Substitutions in a minibinder against a fungal 2'-phosphotransferase

The target was a 2'-phosphotransferase from Eurotiomycetidae. Its site combined a helical face, bearing K21, Y25, H29, R33 and K54, with loops and strands around S139, H190 and R241. Computed models of the interface, rather than measured structures or affinities, underlie every contact and outcome described here.

Target sequence: MARTGPKDRRKEPSREVAISKALSYILRHAADREGVKIDSQGYANVGELLQWKKLRSLNVTFRDIADAVSSSDKQRFGLLYTPSDSRSQPDPNTTLQSVEEAASRDVATGDHATAQALAASADDTDPSHYLIRARQGHSIKSVEASALLKQLSLSDGALPQTVVHGTYHAAWPKILETGGLKCMSRNHIHFATGPPLSAFLPGGAAGEVRIPSQFKGRERRDGGGGGGGDGGDDRVISGMRFDAQILIYIDLKKALAAGCPFWISENSVVLSEGMEVEGGRHGKVVGTEFFDVVVEVRNGLGVLWEQGSLVQKTPDWMRSAKGPPGKGERRNDGSKAARKTVPPRVNVERDTDYDGLD

Starting binder, 85 residues: SNYFDEEEMEEMMEIIRDVLREGMSEGGYASEEDVEKEAEEVIELFRDVYEDLFDEGLSEEEILEELLDYAQMPIEMYQEEKAKQ

Computed backbone of the complex, before any changes:
Amino acid sequence: MARTGPKDRRKEPSREVAISKALSYILRHAADREGVKIDSQGYANVGELLQWKKLRSLNVTFRDIADAVSSSDKQRFGLLYTPSDSRSQPDPNTTLQSVEEAASRDVATGDHATAQALAASADDTDPSHYLIRARQGHSIKSVEASALLKQLSLSDGALPQTVVHGTYHAAWPKILETGGLKCMSRNHIHFATGPPLSAFLPGGAAGEVRIPSQFKGRERRDGGGGGGGDGGDDRVISGMRFDAQILIYIDLKKALAAGCPFWISENSVVLSEGMEVEGGRHGKVVGTEFFDVVVEVRNGLGVLWEQGSLVQKTPDWMRSAKGPPGKGERRNDGSKAARKTVPPRVNVERDTDYDGLD
Amino acid sequence: SNYFDEEEMEEMMEIIRDVLREGMSEGGYASEEDVEKEAEEVIELFRDVYEDLFDEGLSEEEILEELLDYAQMPIEMYQEEKAKQ
Repeated sequence: MARTGPKDRRKEPSREVAISKALSYILRHAADREGVKIDSQGYANVGELLQWKKLRSLNVTFRDIADAVSSSDKQRFGLLYTPSDSRSQPDPNTTLQSVEEAASRDVATGDHATAQALAASADDTDPSHYLIRARQGHSIKSVEASALLKQLSLSDGALPQTVVHGTYHAAWPKILETGGLKCMSRNHIHFATGPPLSAFLPGGAAGEVRIPSQFKGRERRDGGGGGGGDGGDDRVISGMRFDAQILIYIDLKKALAAGCPFWISENSVVLSEGMEVEGGRHGKVVGTEFFDVVVEVRNGLGVLWEQGSLVQKTPDWMRSAKGPPGKGERRNDGSKAARKTVPPRVNVERDTDYDGLD
Repeated sequence: SNYFDEEEMEEMMEIIRDVLREGMSEGGYASEEDVEKEAEEVIELFRDVYEDLFDEGLSEEEILEELLDYAQMPIEMYQEEKAKQ
């Protein structure tokens, strides 16, 4: 097959861009495959990281790492100075309180810790005294939810009033067959703390389903992190896909009382691994006994589940339904071949990159 | 799966696999069997990356763009390693 179309014969990416891309790859995704140790908070030792063959082939030095951390206008990395202690070696007496304090301190003072580490690097150039992590999400399995998140409990006075999982038509019959929400290859199921059910059903269960404006069609995806973040009503709600077709509202208190564990992040993403259910054929799930209301919001079906039972027959078409309709080309199947031949340019915001090196 | 269309993910993995095979075969340093084995190992990782990006809310198009960008790293590393042999 011929090479994809007219990517520019642009200049090679700068060395700084190449280093930043390598750091993102290893710290966010590939550490386990490449044999680089990442602790439960996502940190790698800089001295050990510099031994990774890709950074060696780029002749990366500790100074290059410090420069990558300091020069990122998107603050892609965090740096921590730990000169006397072994890295990621928790005290045997570490408690949930100690974990919460460390996580809270790290998040609340993240910019200060990085500034402190950068200042220290002028005098202490031993890379083994420093830890680095990506500030964006990780797919690395060793990053522990409990080390980074607050566990929710019934004794909390401030439990989220809404816990909702957004999914697709084809998933609903499978969820029913499984008896609940199940993790795929990840350890956690993700939930959002909004929108509340009333945003979709302002007239109650008998009322007509309404689609909030943030779910009606997104013009672009340029910025969960955009600097003008003061227009919160139109923002992506953390933990929720804007293209969800099925919304599963969880009775959180009932689930917690039954021993199903839930955690919450600082940006209000709620997570659970589920629990073992009687009969145990599917491993851990967030069981359907914890579903408060389930609503279909795209094809006019409305409430599917209420008060512990189905309230509509599951249509046969759901099993073969495609994912979100945001790509009309995928509905025709032929358009996937066209995509393979002409990849779009996407890396404009990853430092001053040119995406057209062929 | 319960959360995403596995058929769509695997179709994307086929696209990425073709890119990996082509990039890793360039220069003739390795047999087709070695290339296929390495590409499959990268695809295993990229299934996990797909799920992570999907959970972050990225569209299929955005996920494809991210994976194509990331694919350059294992291609380059493979070529560098085989050129030493």

Each mutant was made from the best design so far, initially the starting binder, and compared with it. Substitutions always refer to the binder.

1. Consider E22G/E80W. Binder E22, in helix 1, had no lasting target contact, while E80, in helix 3, grazed target K54 and S57. The pair greatly worsened predicted binding and was dropped. No reliable pose emerged, so contacts could not explain the loss. Glycine may have weakened the helix, or tryptophan may have been too bulky.

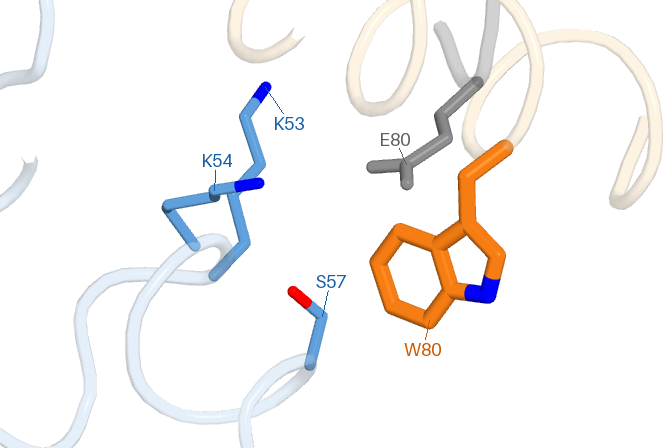
E80W is shown with target K53, K54 and S57, with the old side chain gray, the new one orange and target residues blue. These views use one predicted model apiece and draw its polar contacts as dashes; the text goes by what most predictions agree on, which may be fewer bonds.

2. Next came E26D/L53Y. Binder E26 lay in a loop without steady target contact, and L53, in helix 2, brushed target R28. This mutant was predicted to bind more weakly than the best design so far and was discarded. D26 made no steady contact either, and Y53 only skimmed target H29 and G137. The binder shifted, separating its L45 from target Y25 and its Y3 from target H165 and I189. That lost packing may have mattered, but neither substitution could be singled out.

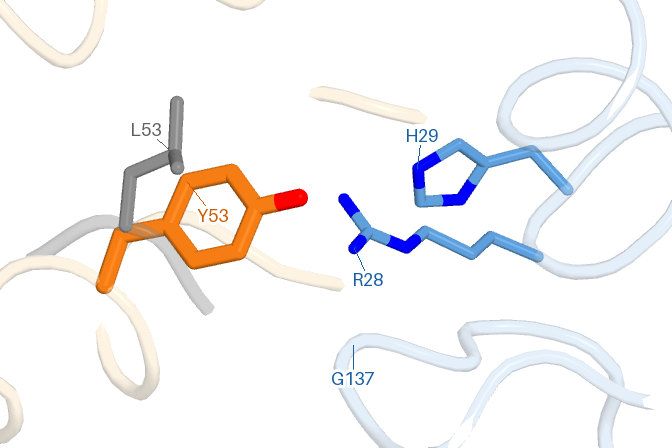
L53Y is shown with target R28, H29 and G137.

3. I15D/E38Q changed binder I15, a helix 1 residue with no persistent target contact, and E38, which formed a salt bridge from helix 2 to target R33. The pair rendered the binder far less potent in the prediction and was rejected. The pose was too uncertain to interpret. Glutamine removed the charge that paired with R33, and aspartate may have disrupted the binder's own hydrophobic packing.

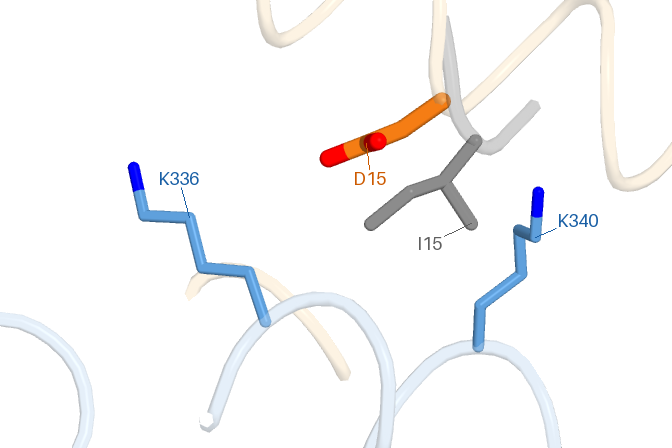
I15D is shown with target K336 and K340, with the mutant laid onto the earlier design's pose.

4. In F46W/D69S, binder F46 in helix 2 had lightly touched target Y25, and D69 in helix 3 had formed a salt bridge with target K21. It seemed from the model that this mutant bound much less strongly, and it was set aside. It adopted a different pose, with W46 lacking steady contact and S69 just reaching Y25. The larger ring or the missing charge could have unseated it.

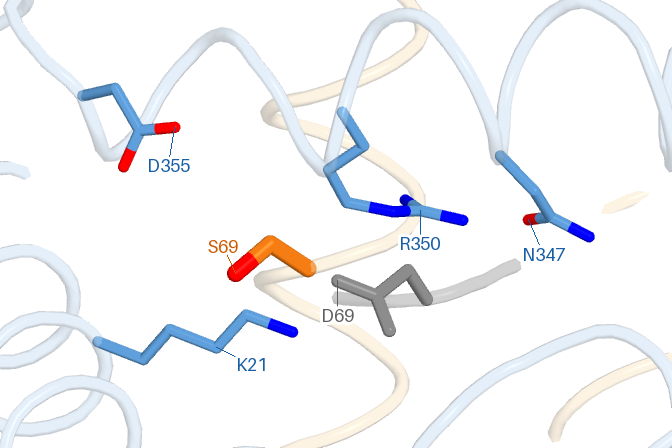
D69S is shown with target K21, N347, R350 and D355.

5. Consider E7Q/E60Q, which neutralized two acids. Binder E7 in helix 1 had paired with target K322, and E60 in helix 3 had rested against target K327. Predicted binding worsened, and neither substitution was kept. Q7 had no steady partner, while Q60 lay against target R241. In the shifted pose, binder D5 gained a salt bridge to R241, but binder F54 left target Y168. Losing negative charge plausibly hurt against such a basic surface.

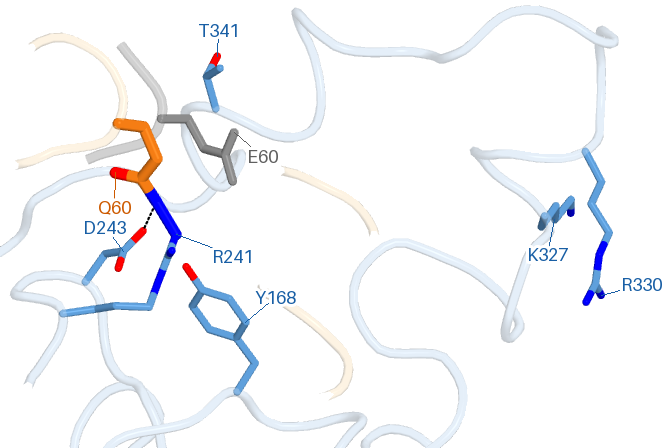
E60Q is shown with target Y168, R241, K327 and R330.

6. Y3F/D52I was evaluated next. Binder Y3, in the N-terminal loop, had packed against target H165 and I189. D52, in helix 2, had touched target S139 and formed a salt bridge with R186. This mutant was expected to bind about as strongly as the best design so far, which stayed in place. F3 moved to target A170, A171 and K174, and I52 lay against target G137, S139 and N187. The new packing may have offset the lost salt bridge.

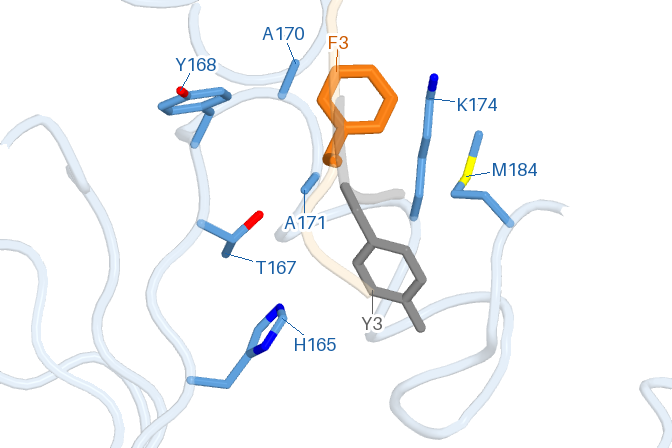
Y3F is shown with target H165, A170, A171 and K174.

7. F54H/M73I altered both long helices at the interface. Binder F54 had packed against target Y168 and R241, with a backbone hydrogen bond to R241, and M73 had covered target A22, Y25 and K54. The pair rendered the binder more potent in the prediction, and this mutant became the best design so far. H54 kept the R241 contacts and hydrogen-bonded to Y168, which a phenylalanine side chain cannot do. I73 retained methionine's partners and added target W52. As the pose shifted, binder S1 gained hydrogen bonds to the backbone of target M184, S185 and R186. Any of these gains could have contributed.

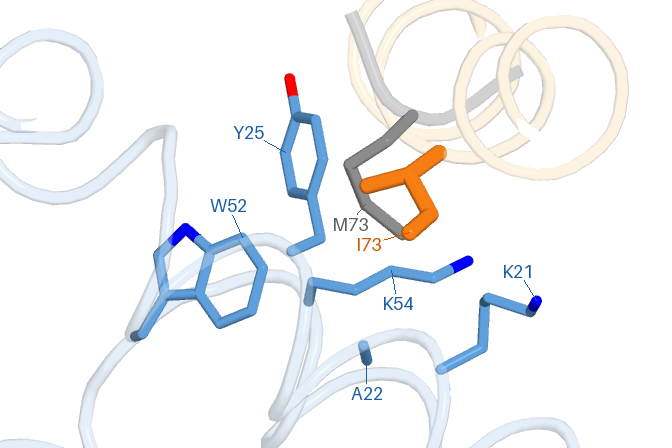
M73I is shown with target A22, Y25, W52 and K54.

8. D52V/L53Y changed neighbors in helix 2. Binder D52 now formed a salt bridge with target R28 and touched H29, while L53 brushed R28. It seemed from the model that this mutant bound more strongly, and it became the best design so far, carrying F54H/M73I forward. V52 settled against target G137 and S139, whereas Y53 only grazed R28 and H29. Binder P74 also met target Y25. A compact nonpolar side chain may have suited the glycine-containing target loop. L53Y had also appeared in the weaker mutant 2, so its own contribution remained unclear.

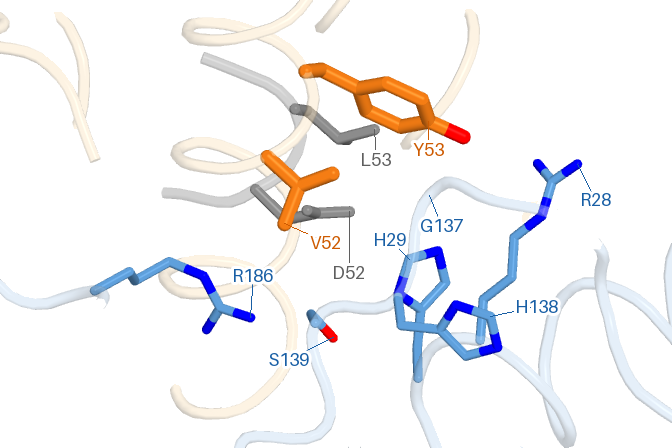
D52V and L53Y are shown with target R28, H29, G137 and S139.

9. Consider H54F/E76D. Binder H54 had packed against target Y168 and R241 and hydrogen-bonded to R241, while E76 in helix 3 had paired with target K54. Predicted binding worsened, and the pair was dropped. D76 preserved the salt bridge, but F54 kept only its packing against R241, and binder S1 lost hydrogen bonds to target residues 184 to 186. Together with mutant 7, this suggested a preference for histidine at 54, although neither mutant isolated it.

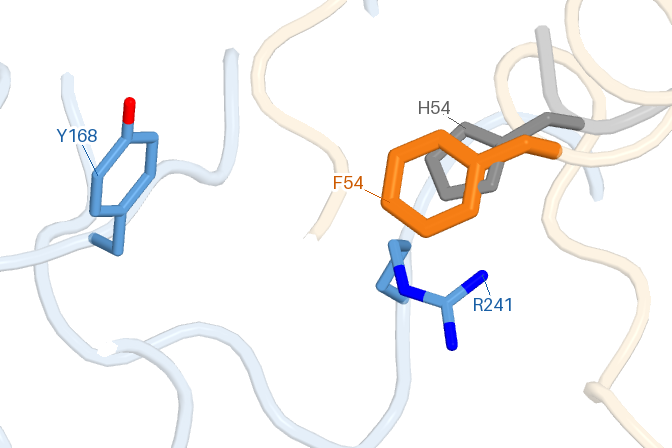
H54F is shown with target Y168 and R241.

10. N2E/E26D was then evaluated. Binder N2 had rested against target H165 and H190 and hydrogen-bonded to the H190 backbone, while E26 still had no steady partner. This mutant was predicted to bind more weakly and was not kept. E2 only skimmed target H165, K182 and M184, and binder S1 again lost its bonds to residues 184 to 186. The longer, charged side chain may have dislodged the N-terminus. However, E26D was present in both this mutant and mutant 2, so it could have carried a cost despite making no steady contact.

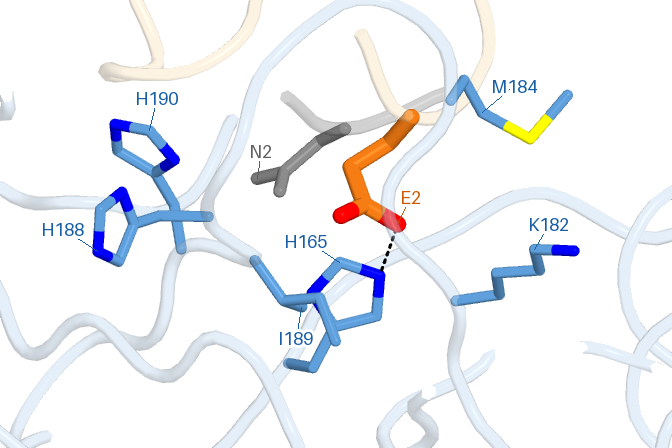
N2E is shown with target H165, K182, M184 and H190.

11. S1N/V52D replaced binder S1, which had hydrogen-bonded to the backbone of target M184, S185, R186 and H188, and V52, which had lain against target G137 and S139. The pair rendered the binder less potent in the prediction and was rejected. N1 had no lasting contact, and binder N2 and Y3 left target H190 and Y168. D52 touched S139 and hydrogen-bonded to target N187, but no longer reached G137. Release of the N-terminus was a plausible cause, though the restored aspartate may have shared responsibility.

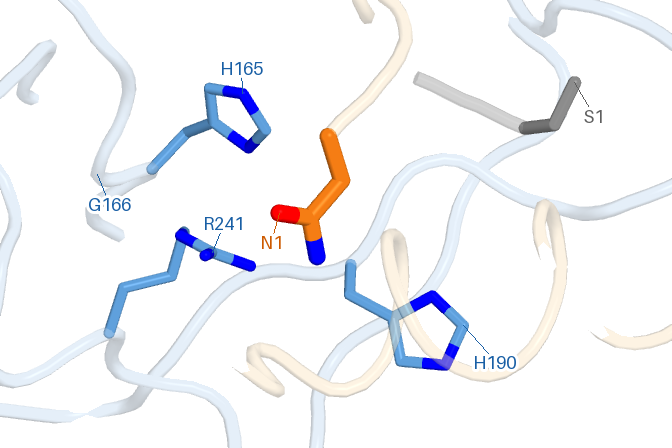
S1N is shown with target H165, G166, H190 and R241, with the old binder laid onto the new pose.

12. In Y3W/V42E, binder Y3 had packed against target Y168 and A171, and V42 in helix 2 had grazed target R33. It seemed from the model that this mutant bound far less strongly, and it was discarded. The binder docked differently, leaving W3 without a steady partner and E42 against target S185. Tryptophan may have been too large, or glutamate may have disturbed the packing of helix 2.

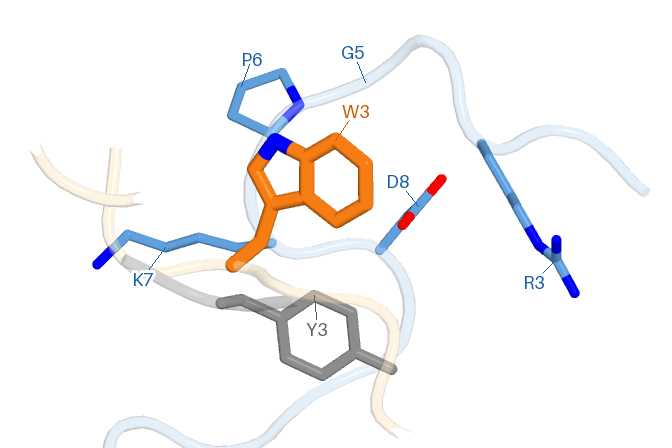
Y3W is shown with target R3, G5, P6, K7 and D8, with the old binder laid onto the new pose.

13. Consider V52I/E76K. Binder V52 had packed against target G137 and S139, and E76 had formed a salt bridge with target K54. Predicted binding worsened sharply, and the pair was dropped. No dependable pose was found. Isoleucine at 52 had been tolerated in mutant 6, albeit in another background, so repulsion between the new lysine and target K54 was the likelier cause.

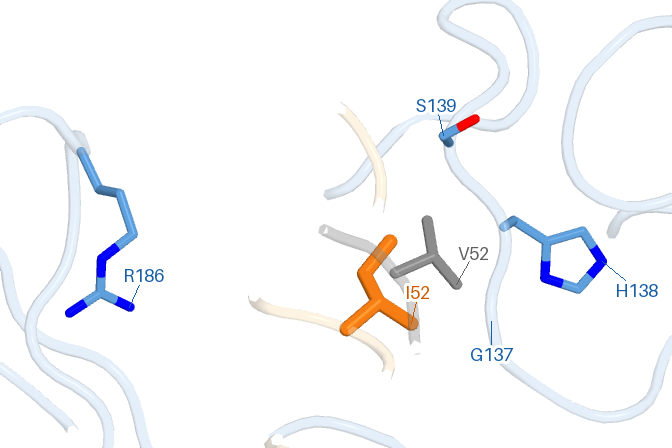
V52I is shown with target G137, H138, S139 and R186.

The best design overall was mutant 8, carrying D52V/L53Y/F54H/M73I, with a confidently modelled interface and much stronger predicted binding than the starting binder.

Final sequence: SNYFDEEEMEEMMEIIRDVLREGMSEGGYASEEDVEKEAEEVIELFRDVYEVYHDEGLSEEEILEELLDYAQIPIEMYQEEKAKQ

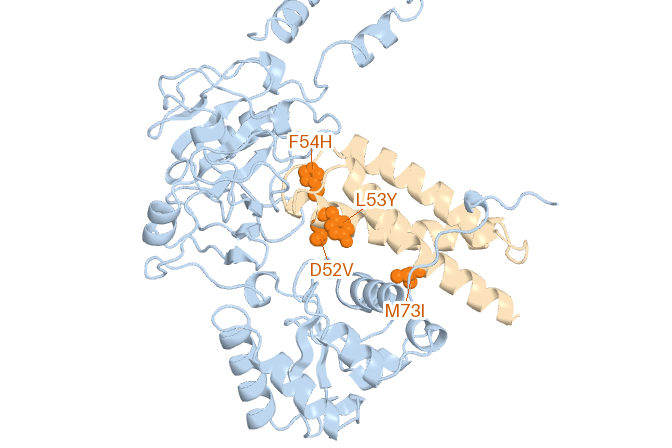
The final complex is shown with the target pale blue, the binder pale orange and the side chains that differ from the start as orange spheres.

Because substitutions came in pairs, preferences at single positions remained inferences. The predictions favored nonpolar and aromatic packing from binder L45, V49, Y70, I73, P74 and M77 across target Y25, H29, W52 and K54. Around this patch, acids met the target's positive charges: binder E38 and E41 with R33, E60 with R241, E66 with K21, and E76 with K54. The models also favored compact valine at 52 against target G137 and S139, a polar ring at 54 beside target Y168 and R241, and small polar residues at 1 and 2 hydrogen-bonding to the target backbone from M184 to H190. They argued against removing or reversing the peripheral negative charges, introducing tryptophan at 3, 46 or 80, and placing acids at hydrophobic positions such as 15 and 42.